The starting design was a 126-residue nanobody (VHH) with no reliably modelled position on its target, an HTH luxR-type domain-containing protein from Raineyella sp., of which the sequence may cover one domain. All structures and binding outcomes here were estimated by computation, and none was measured.

Target: MAVAGLSPRENDVYRRLLEGHSNKAIAEELVVSPRTVEGHVQRILAKLGLGSRAEVPAWHRDHVAVRPDAG

Starting design: QVQLVESGGGSVQAGGSLRLSCAASGNTSSIYNMGWFRQAPGKEREGVAALNRDSGRTYYADSVKGRFTVSLDNAKNTVYLQMNSLKPEDTALYYCAAIRLSYSGGYREVIIKMYWGQGTQVTVSA

Folding the sequences together gives this model.
């Protein structure tokens, strides 16, 4: 699964947001600081037009898991 | 495909206000989301505020909540950023962005196509 238009690191974070991982868990998995993860989360939210990280899984189901012509 | 033109940047004293505008032209009916990013020297570009055209949902970075307001004039395909209570740390090159979504390989992958303006400088003096 990939979202082109997100940076490679943003995609790494995005995939973990789909699974409900915390910034701390994501930071451990990616070997970066939680502050770095939060920066990526904010860029993702801005790009997707979402108000919070909790909205990311629903966004994914609405735009990625559903074929465009299936509506 | 989509062209974006920013305006409204400038220099202000701390506590002041500025209003940025970004007019979109070209294939604008496919734009999913419009918003503002900024980049200060030596830093990565960061999201500031964004607005989803369909839902009206907004995003704000924590550092600007309560001070900045994003809005959209759909008839003019123009997104605005009202910046109030400006601080020196808001100094940056502000970019308008438009986001279009498309799909690759059926429903399993999405492509975010980003369109960027040239940027407009905002400088806030102490």
């Amino acid at each position: 699964m990939a979202v082109a238009g997100l940076s490679p690191r943003e995609n790494d974070v995005y995939r973990r947001l789909l699974e409900g991982h915390s910034n701390k868990a994501i930071a451990e998995e990616l070997v970066v600081s939680p502050r770095t993860v939060e920066g990526h989360v904010q860029r993702i939210l801005a790009k997707l037009g979402l108000g919070s990280r909790a909205e990311v899984p629903a966004w994914h189901r609405d735009h990625v898991a559903v074929r465009p012509d299936a509506g | 495909q989509v062209q974006l033109v920013e305006s409204g940047g400038g220099s202000v004293q701390a506590g002041g206000s500025l209003r940025l505008s970004c007019a979109a032209s070209g294939n604008t009916s496919s734009i999913y989301n419009m918003g503002w990013f900024r980049q200060a020297p030596g830093k990565e570009r960061e999201g500031v505020a964004a607005l989803n055209r369909d839902s009206g949902r907004t995003y704000y970075a924590d550092s600007v909540k309560g001070r900045f307001t994003v809005s959209l004039d759909n008839a003019k395909n123009t997104v605005y950023l009202q910046m109030n209570s400006l601080k020196p740390e808001d100094t940056a090159l502000y970019y308008c962005a438009a986001i279009r979504l498309s799909y690759s390989g059926g429903y399993r992958e999405v492509i975010i196509k980003m369109y960027w303006g040239q940027g407009t400088q905002v400088t806030v003096s102490a």

Numbering runs sequentially along each chain rather than by an antibody scheme. Each step mutated the best design so far, called the reference. Mutated residues belong to the binder.

The first step changed Arg108 to Asn in CDR3, and the predicted consequence for binding was negligible. Trading a positive charge for a short, neutral amide left the binder unplaced, and the starting design remained the reference.

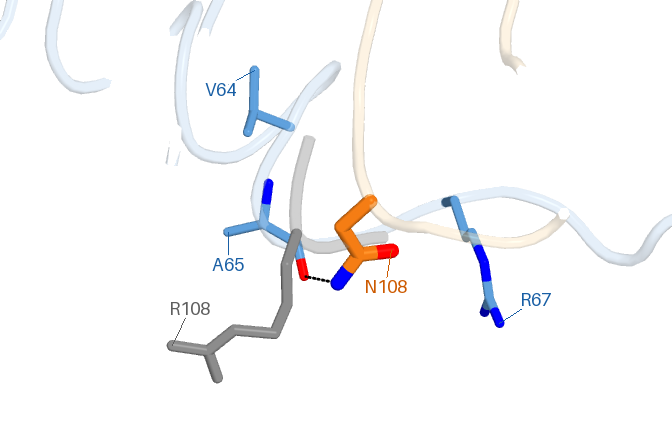
Arg108 to Asn with target Val64, Ala65 and Arg67; close-ups show the old side chain in gray, the new one in orange and target residues in blue. Only one of the repeated predictions is pictured each time, with dashes for its possible hydrogen bonds; the text goes by what most predictions agree on, which may be fewer bonds.

The binder bearing Arg108 to Phe was predicted to bind about as well as the reference. An aromatic ring settled the binder no better than the amide had, and Arg108 was kept.

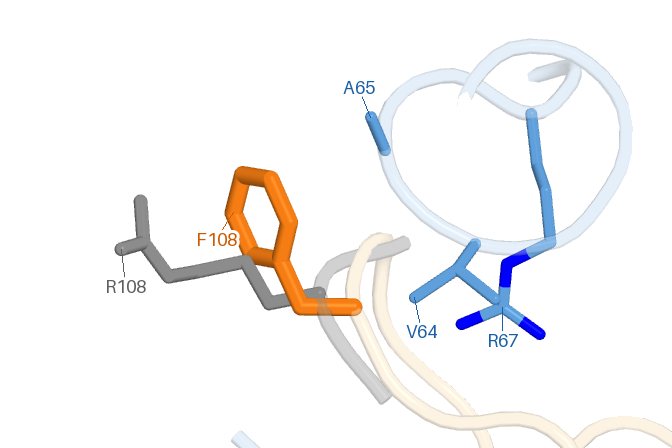
Arg108 to Phe with target Val64, Ala65 and Arg67.

With Glu109 to Gln and Val110 to Pro in CDR3, the binder was predicted to outbind the reference. A defined complex emerged. Gln109 lay against target Met1 and hydrogen-bonded to the Ala2 backbone. Pro110 nestled against target Val3, Trp59 and Val64 and made a backbone-to-backbone hydrogen bond with Ala4. Proline may have stiffened the loop while supplying a compact nonpolar surface, although neither mutation was tested alone. Both were carried forward.

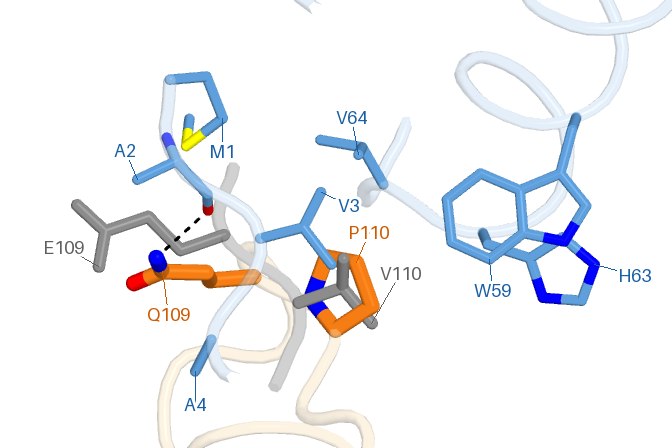
Glu109 to Gln and Val110 to Pro with target Met1 to Ala4, Trp59, His63 and Val64.

The variant combining Arg57 to Lys in CDR2 with Leu101 to Ala in CDR3 was far inferior to the reference in predicted binding. Arg57 had formed a salt bridge with target Glu55, and Leu101 had grazed target His63. The binder could no longer be placed reliably, though lysine preserved the charge. The two effects could not be separated, and both mutations were dropped.

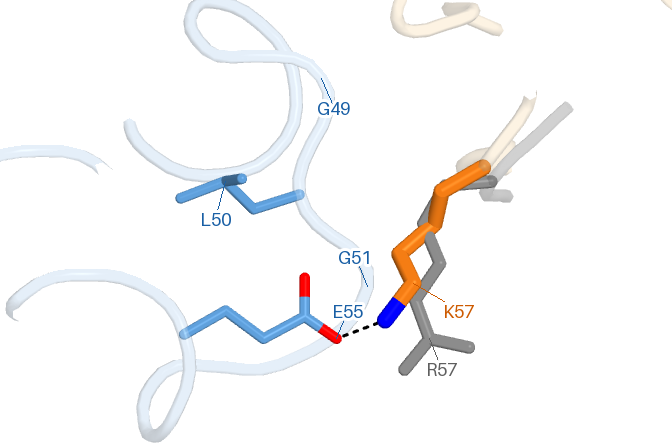
Arg57 to Lys with target Gly49, Leu50, Gly51 and Glu55.

Changing Tyr107 to Phe in CDR3 made no appreciable difference to predicted binding. Either ring only brushed target Ala65, suggesting that the hydroxyl contributed little. The reference was unchanged.

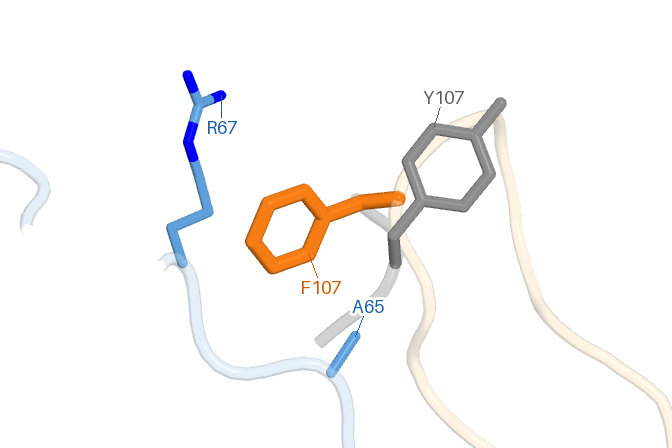
Tyr107 to Phe with target Ala65 and Arg67.

The binder bearing Asn33 to Tyr in CDR1 and Tyr103 to Phe in CDR3 was expected to bind far worse than the reference. Asn33 had hydrogen-bonded to the backbone of target Lys47, while Tyr103 had both rested against and hydrogen-bonded to target His63. The variant had no dependable binding geometry. Crowding at position 33, loss of the hydroxyl at 103, or both could have been responsible, and neither mutation was kept.

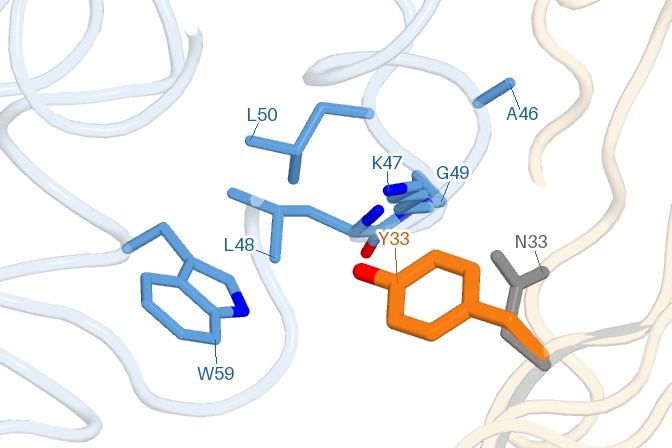
Asn33 to Tyr, laid onto the earlier design's pose, with target Ala46 to Leu50 and Trp59.

With Tyr103 to Pro and Pro110 to Asp, the binder was predicted to underperform the reference, and its placement became uncertain. The pair removed the aromatic partner of target His63 and put a charge where proline had met Val3, Trp59 and Val64. Either change could plausibly have disrupted this largely nonpolar patch, and both were discarded.

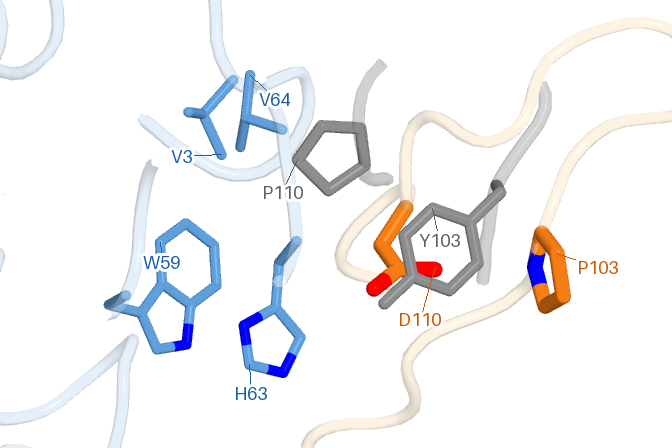
Tyr103 to Pro and Pro110 to Asp with target Val3, Trp59, His63 and Val64.

The Gln109 to Lys variant was essentially indistinguishable from the reference in computed binding. Lysine only skimmed target Met1 and lacked the hydrogen bond to Ala2, and binder Tyr32 lost its packing against target His63. These contacts therefore seemed dispensable, though Gln109 stayed.

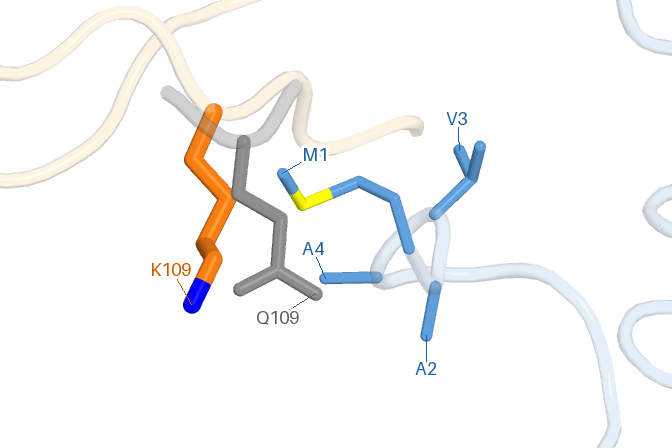
Gln109 to Lys with target Met1, Ala2, Val3 and Ala4.

Changing Leu101 to Lys brought a loss in predicted binding and left the complex poorly defined. Leucine's marginal contact with target His63 did not explain this. As the earlier variant containing Ala101 had also fared poorly, leucine may have supported the shape of CDR3. It was retained.

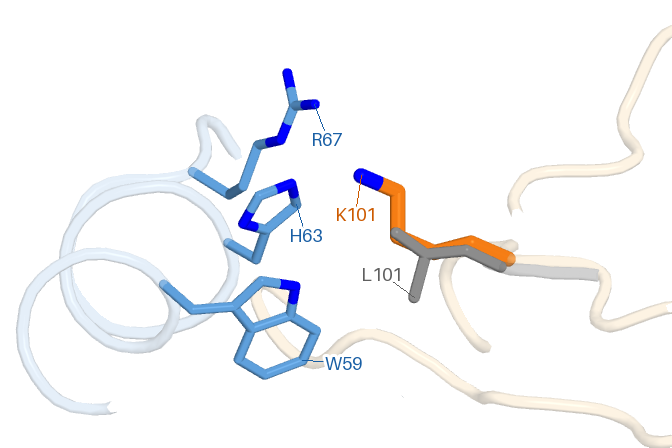
Leu101 to Lys with target Trp59, His63 and Arg67.

The binder bearing Pro110 to Tyr was predicted to hold the target less well than the reference. No reliable arrangement replaced the fit of proline against target Val3, Trp59 and Val64. Together with the valine and aspartate variants, this suggested that proline's shape and backbone constraint mattered beyond hydrophobicity alone. Pro110 was kept.

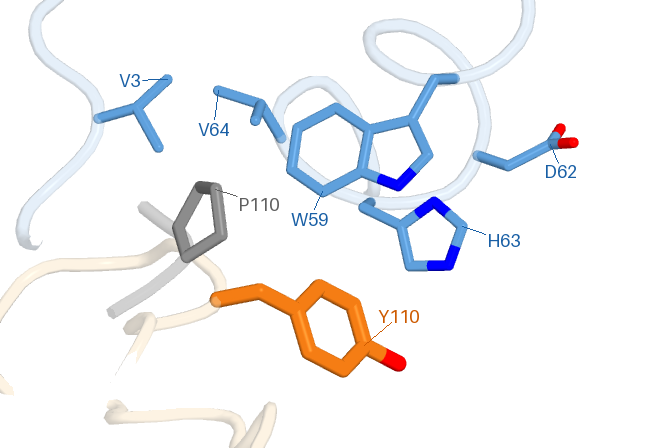
Pro110 to Tyr with target Val3, Trp59, Asp62, His63 and Val64.

With Asn52 to Arg in CDR2, the binder was expected to outperform the reference. Asparagine had made only glancing contact with target Leu48 and Gly49, whereas arginine lay against Gly49. Its longer side chain probably covered the surface that glycine leaves open. Packing was lost between binder Tyr59 and target Gln42, and between binder Arg108 and target Ala65, yet the variant became the reference.

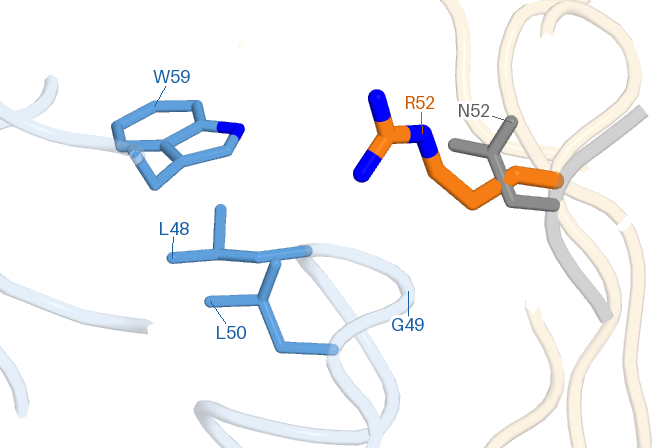
Asn52 to Arg with target Leu48, Gly49, Leu50 and Trp59.

The Ile99 to Thr variant, altered in CDR3, was superior to the reference in predicted binding. Isoleucine had scarcely reached target Lys47, but threonine, smaller and bearing a hydroxyl, hydrogen-bonded to its backbone. Binder Phe37 also gained packing against target Arg43 and Lys47, as did binder Ile112 against target Gly5, suggesting closer seating overall. Thr99 was carried forward.

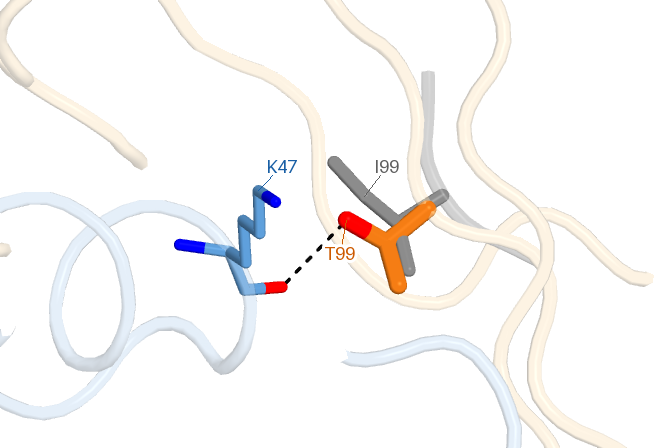
Ile99 to Thr with target Lys47.

Changing Met114 to Ile in CDR3 left predicted binding about the same. Both nonpolar side chains leaned on target Lys47, presumably along its aliphatic stem, and Met114 remained.

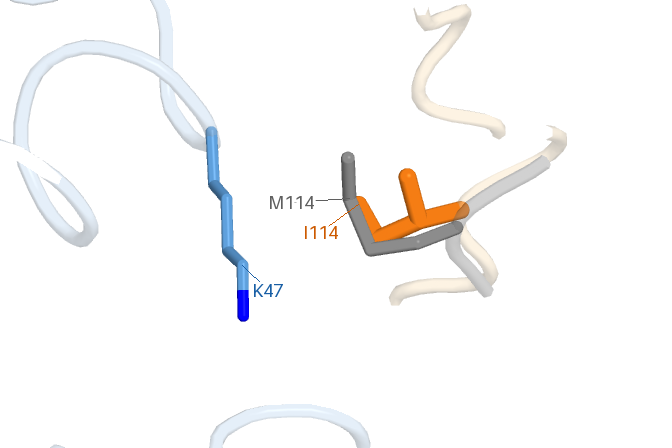
Met114 to Ile with target Lys47.

The binder bearing Asn33 to Arg was predicted to bind far more weakly than the reference. Asn33 had by then been hydrogen-bonding to the backbones of target Ala46 and Lys47, and without it the binder had no settled position. Like tyrosine earlier, arginine was probably too large for a site suited to a short amide. The mutation was rejected.

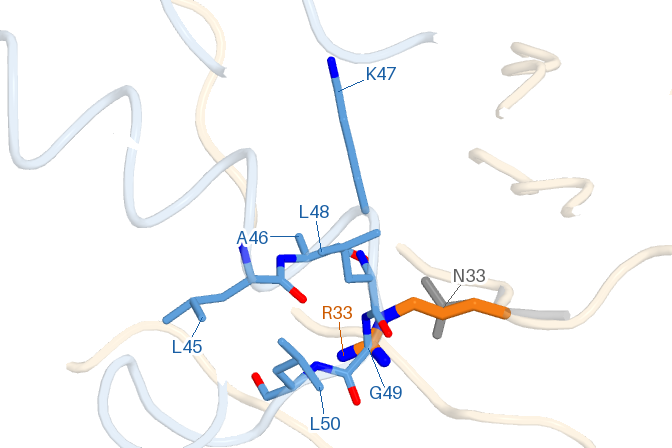
Asn33 to Arg, laid onto the earlier design's pose, with target Leu45 to Leu50.

With Arg57 to Lys and Met114 to Glu, the binder fell far below the reference in predicted binding. The modelled complex, which had included the Arg57 salt bridge to target Glu55 and Met114 against target Lys47, was no longer dependable. Glutamate might have paired with that lysine, but it also removed a nonpolar surface that isoleucine had preserved. Neither mutation was isolated, and neither was kept.

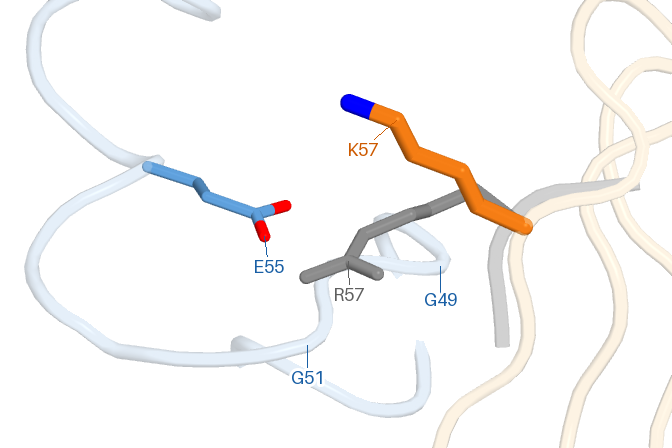
Arg57 to Lys with target Gly49, Gly51 and Glu55.

The variant combining Arg57 to Lys with Ile111 to Ser in CDR3 surpassed the reference in predicted binding. Lys57 maintained the salt bridge to target Glu55 and also packed against it. Ser111 only grazed target Ala4, where isoleucine had made fuller contact, and binder Ile112 lost its packing against target Val3. These contacts did not clearly explain the gain, which could not be assigned to either mutation. Lysine was evidently tolerated here, pointing to its partner mutations as the likelier causes of the earlier losses. Both changes were adopted.

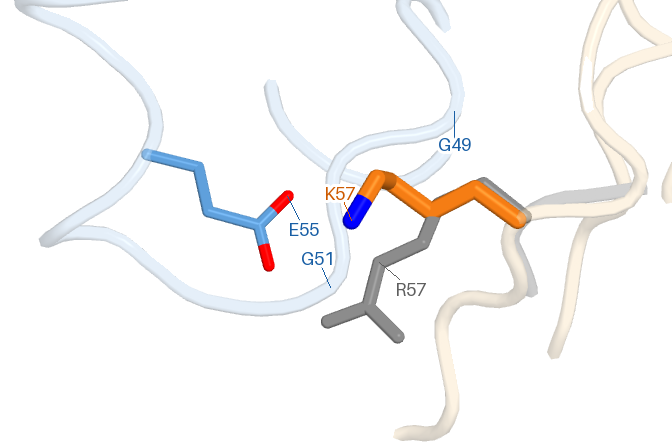
Arg57 to Lys with target Gly49, Gly51 and Glu55.

This design was the best overall and was predicted to bind far better than the start, with moderate confidence in its modelled interface. It carried Arg52, Lys57, Thr99, Gln109, Pro110 and Ser111.

Final design: QVQLVESGGGSVQAGGSLRLSCAASGNTSSIYNMGWFRQAPGKEREGVAALRRDSGKTYYADSVKGRFTVSLDNAKNTVYLQMNSLKPEDTALYYCAATRLSYSGGYRQPSIKMYWGQGTQVTVSA

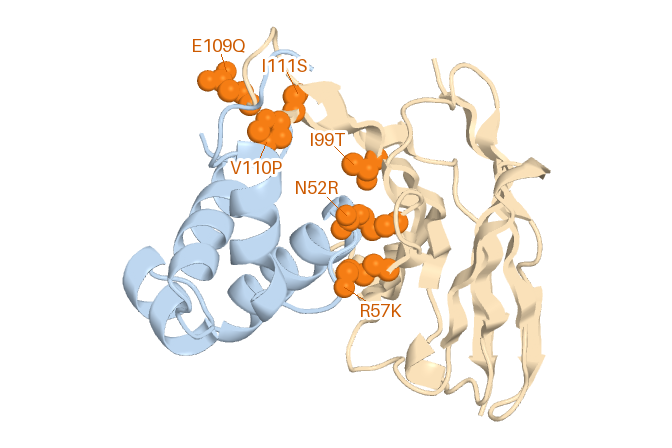
The whole final complex, with the target in pale blue, the binder in pale orange and side chains that differ from the start as orange spheres.

The predictions favored a binder that gripped the target helix around Ala46 and Lys47. Small polar side chains, Asn33 and Thr99, hydrogen-bonded to its backbone, while Phe37, Tyr59 and a nonpolar residue at 114 packed alongside. Framework Glu44 formed a salt bridge with target Arg43, though it was never varied. In CDR2, the models favored arginine at 52 against target Gly49, and position 57 offered a positive charge to target Glu55.

On the adjoining surface, the predictions favored Pro110 against target Trp59, His63 and Val64, with Tyr103 beside His63 and the backbones of Pro110 and Ile112 bonded to target Ala4. Positions 107 and 109 tolerated the single substitutions tried. The models argued against bulky residues at 33, replacement of Pro110 and lysine at 101. Less certainly, because the evidence came from paired mutations, they also argued against shrinking Leu101, replacing Tyr103 or placing an acid at 114.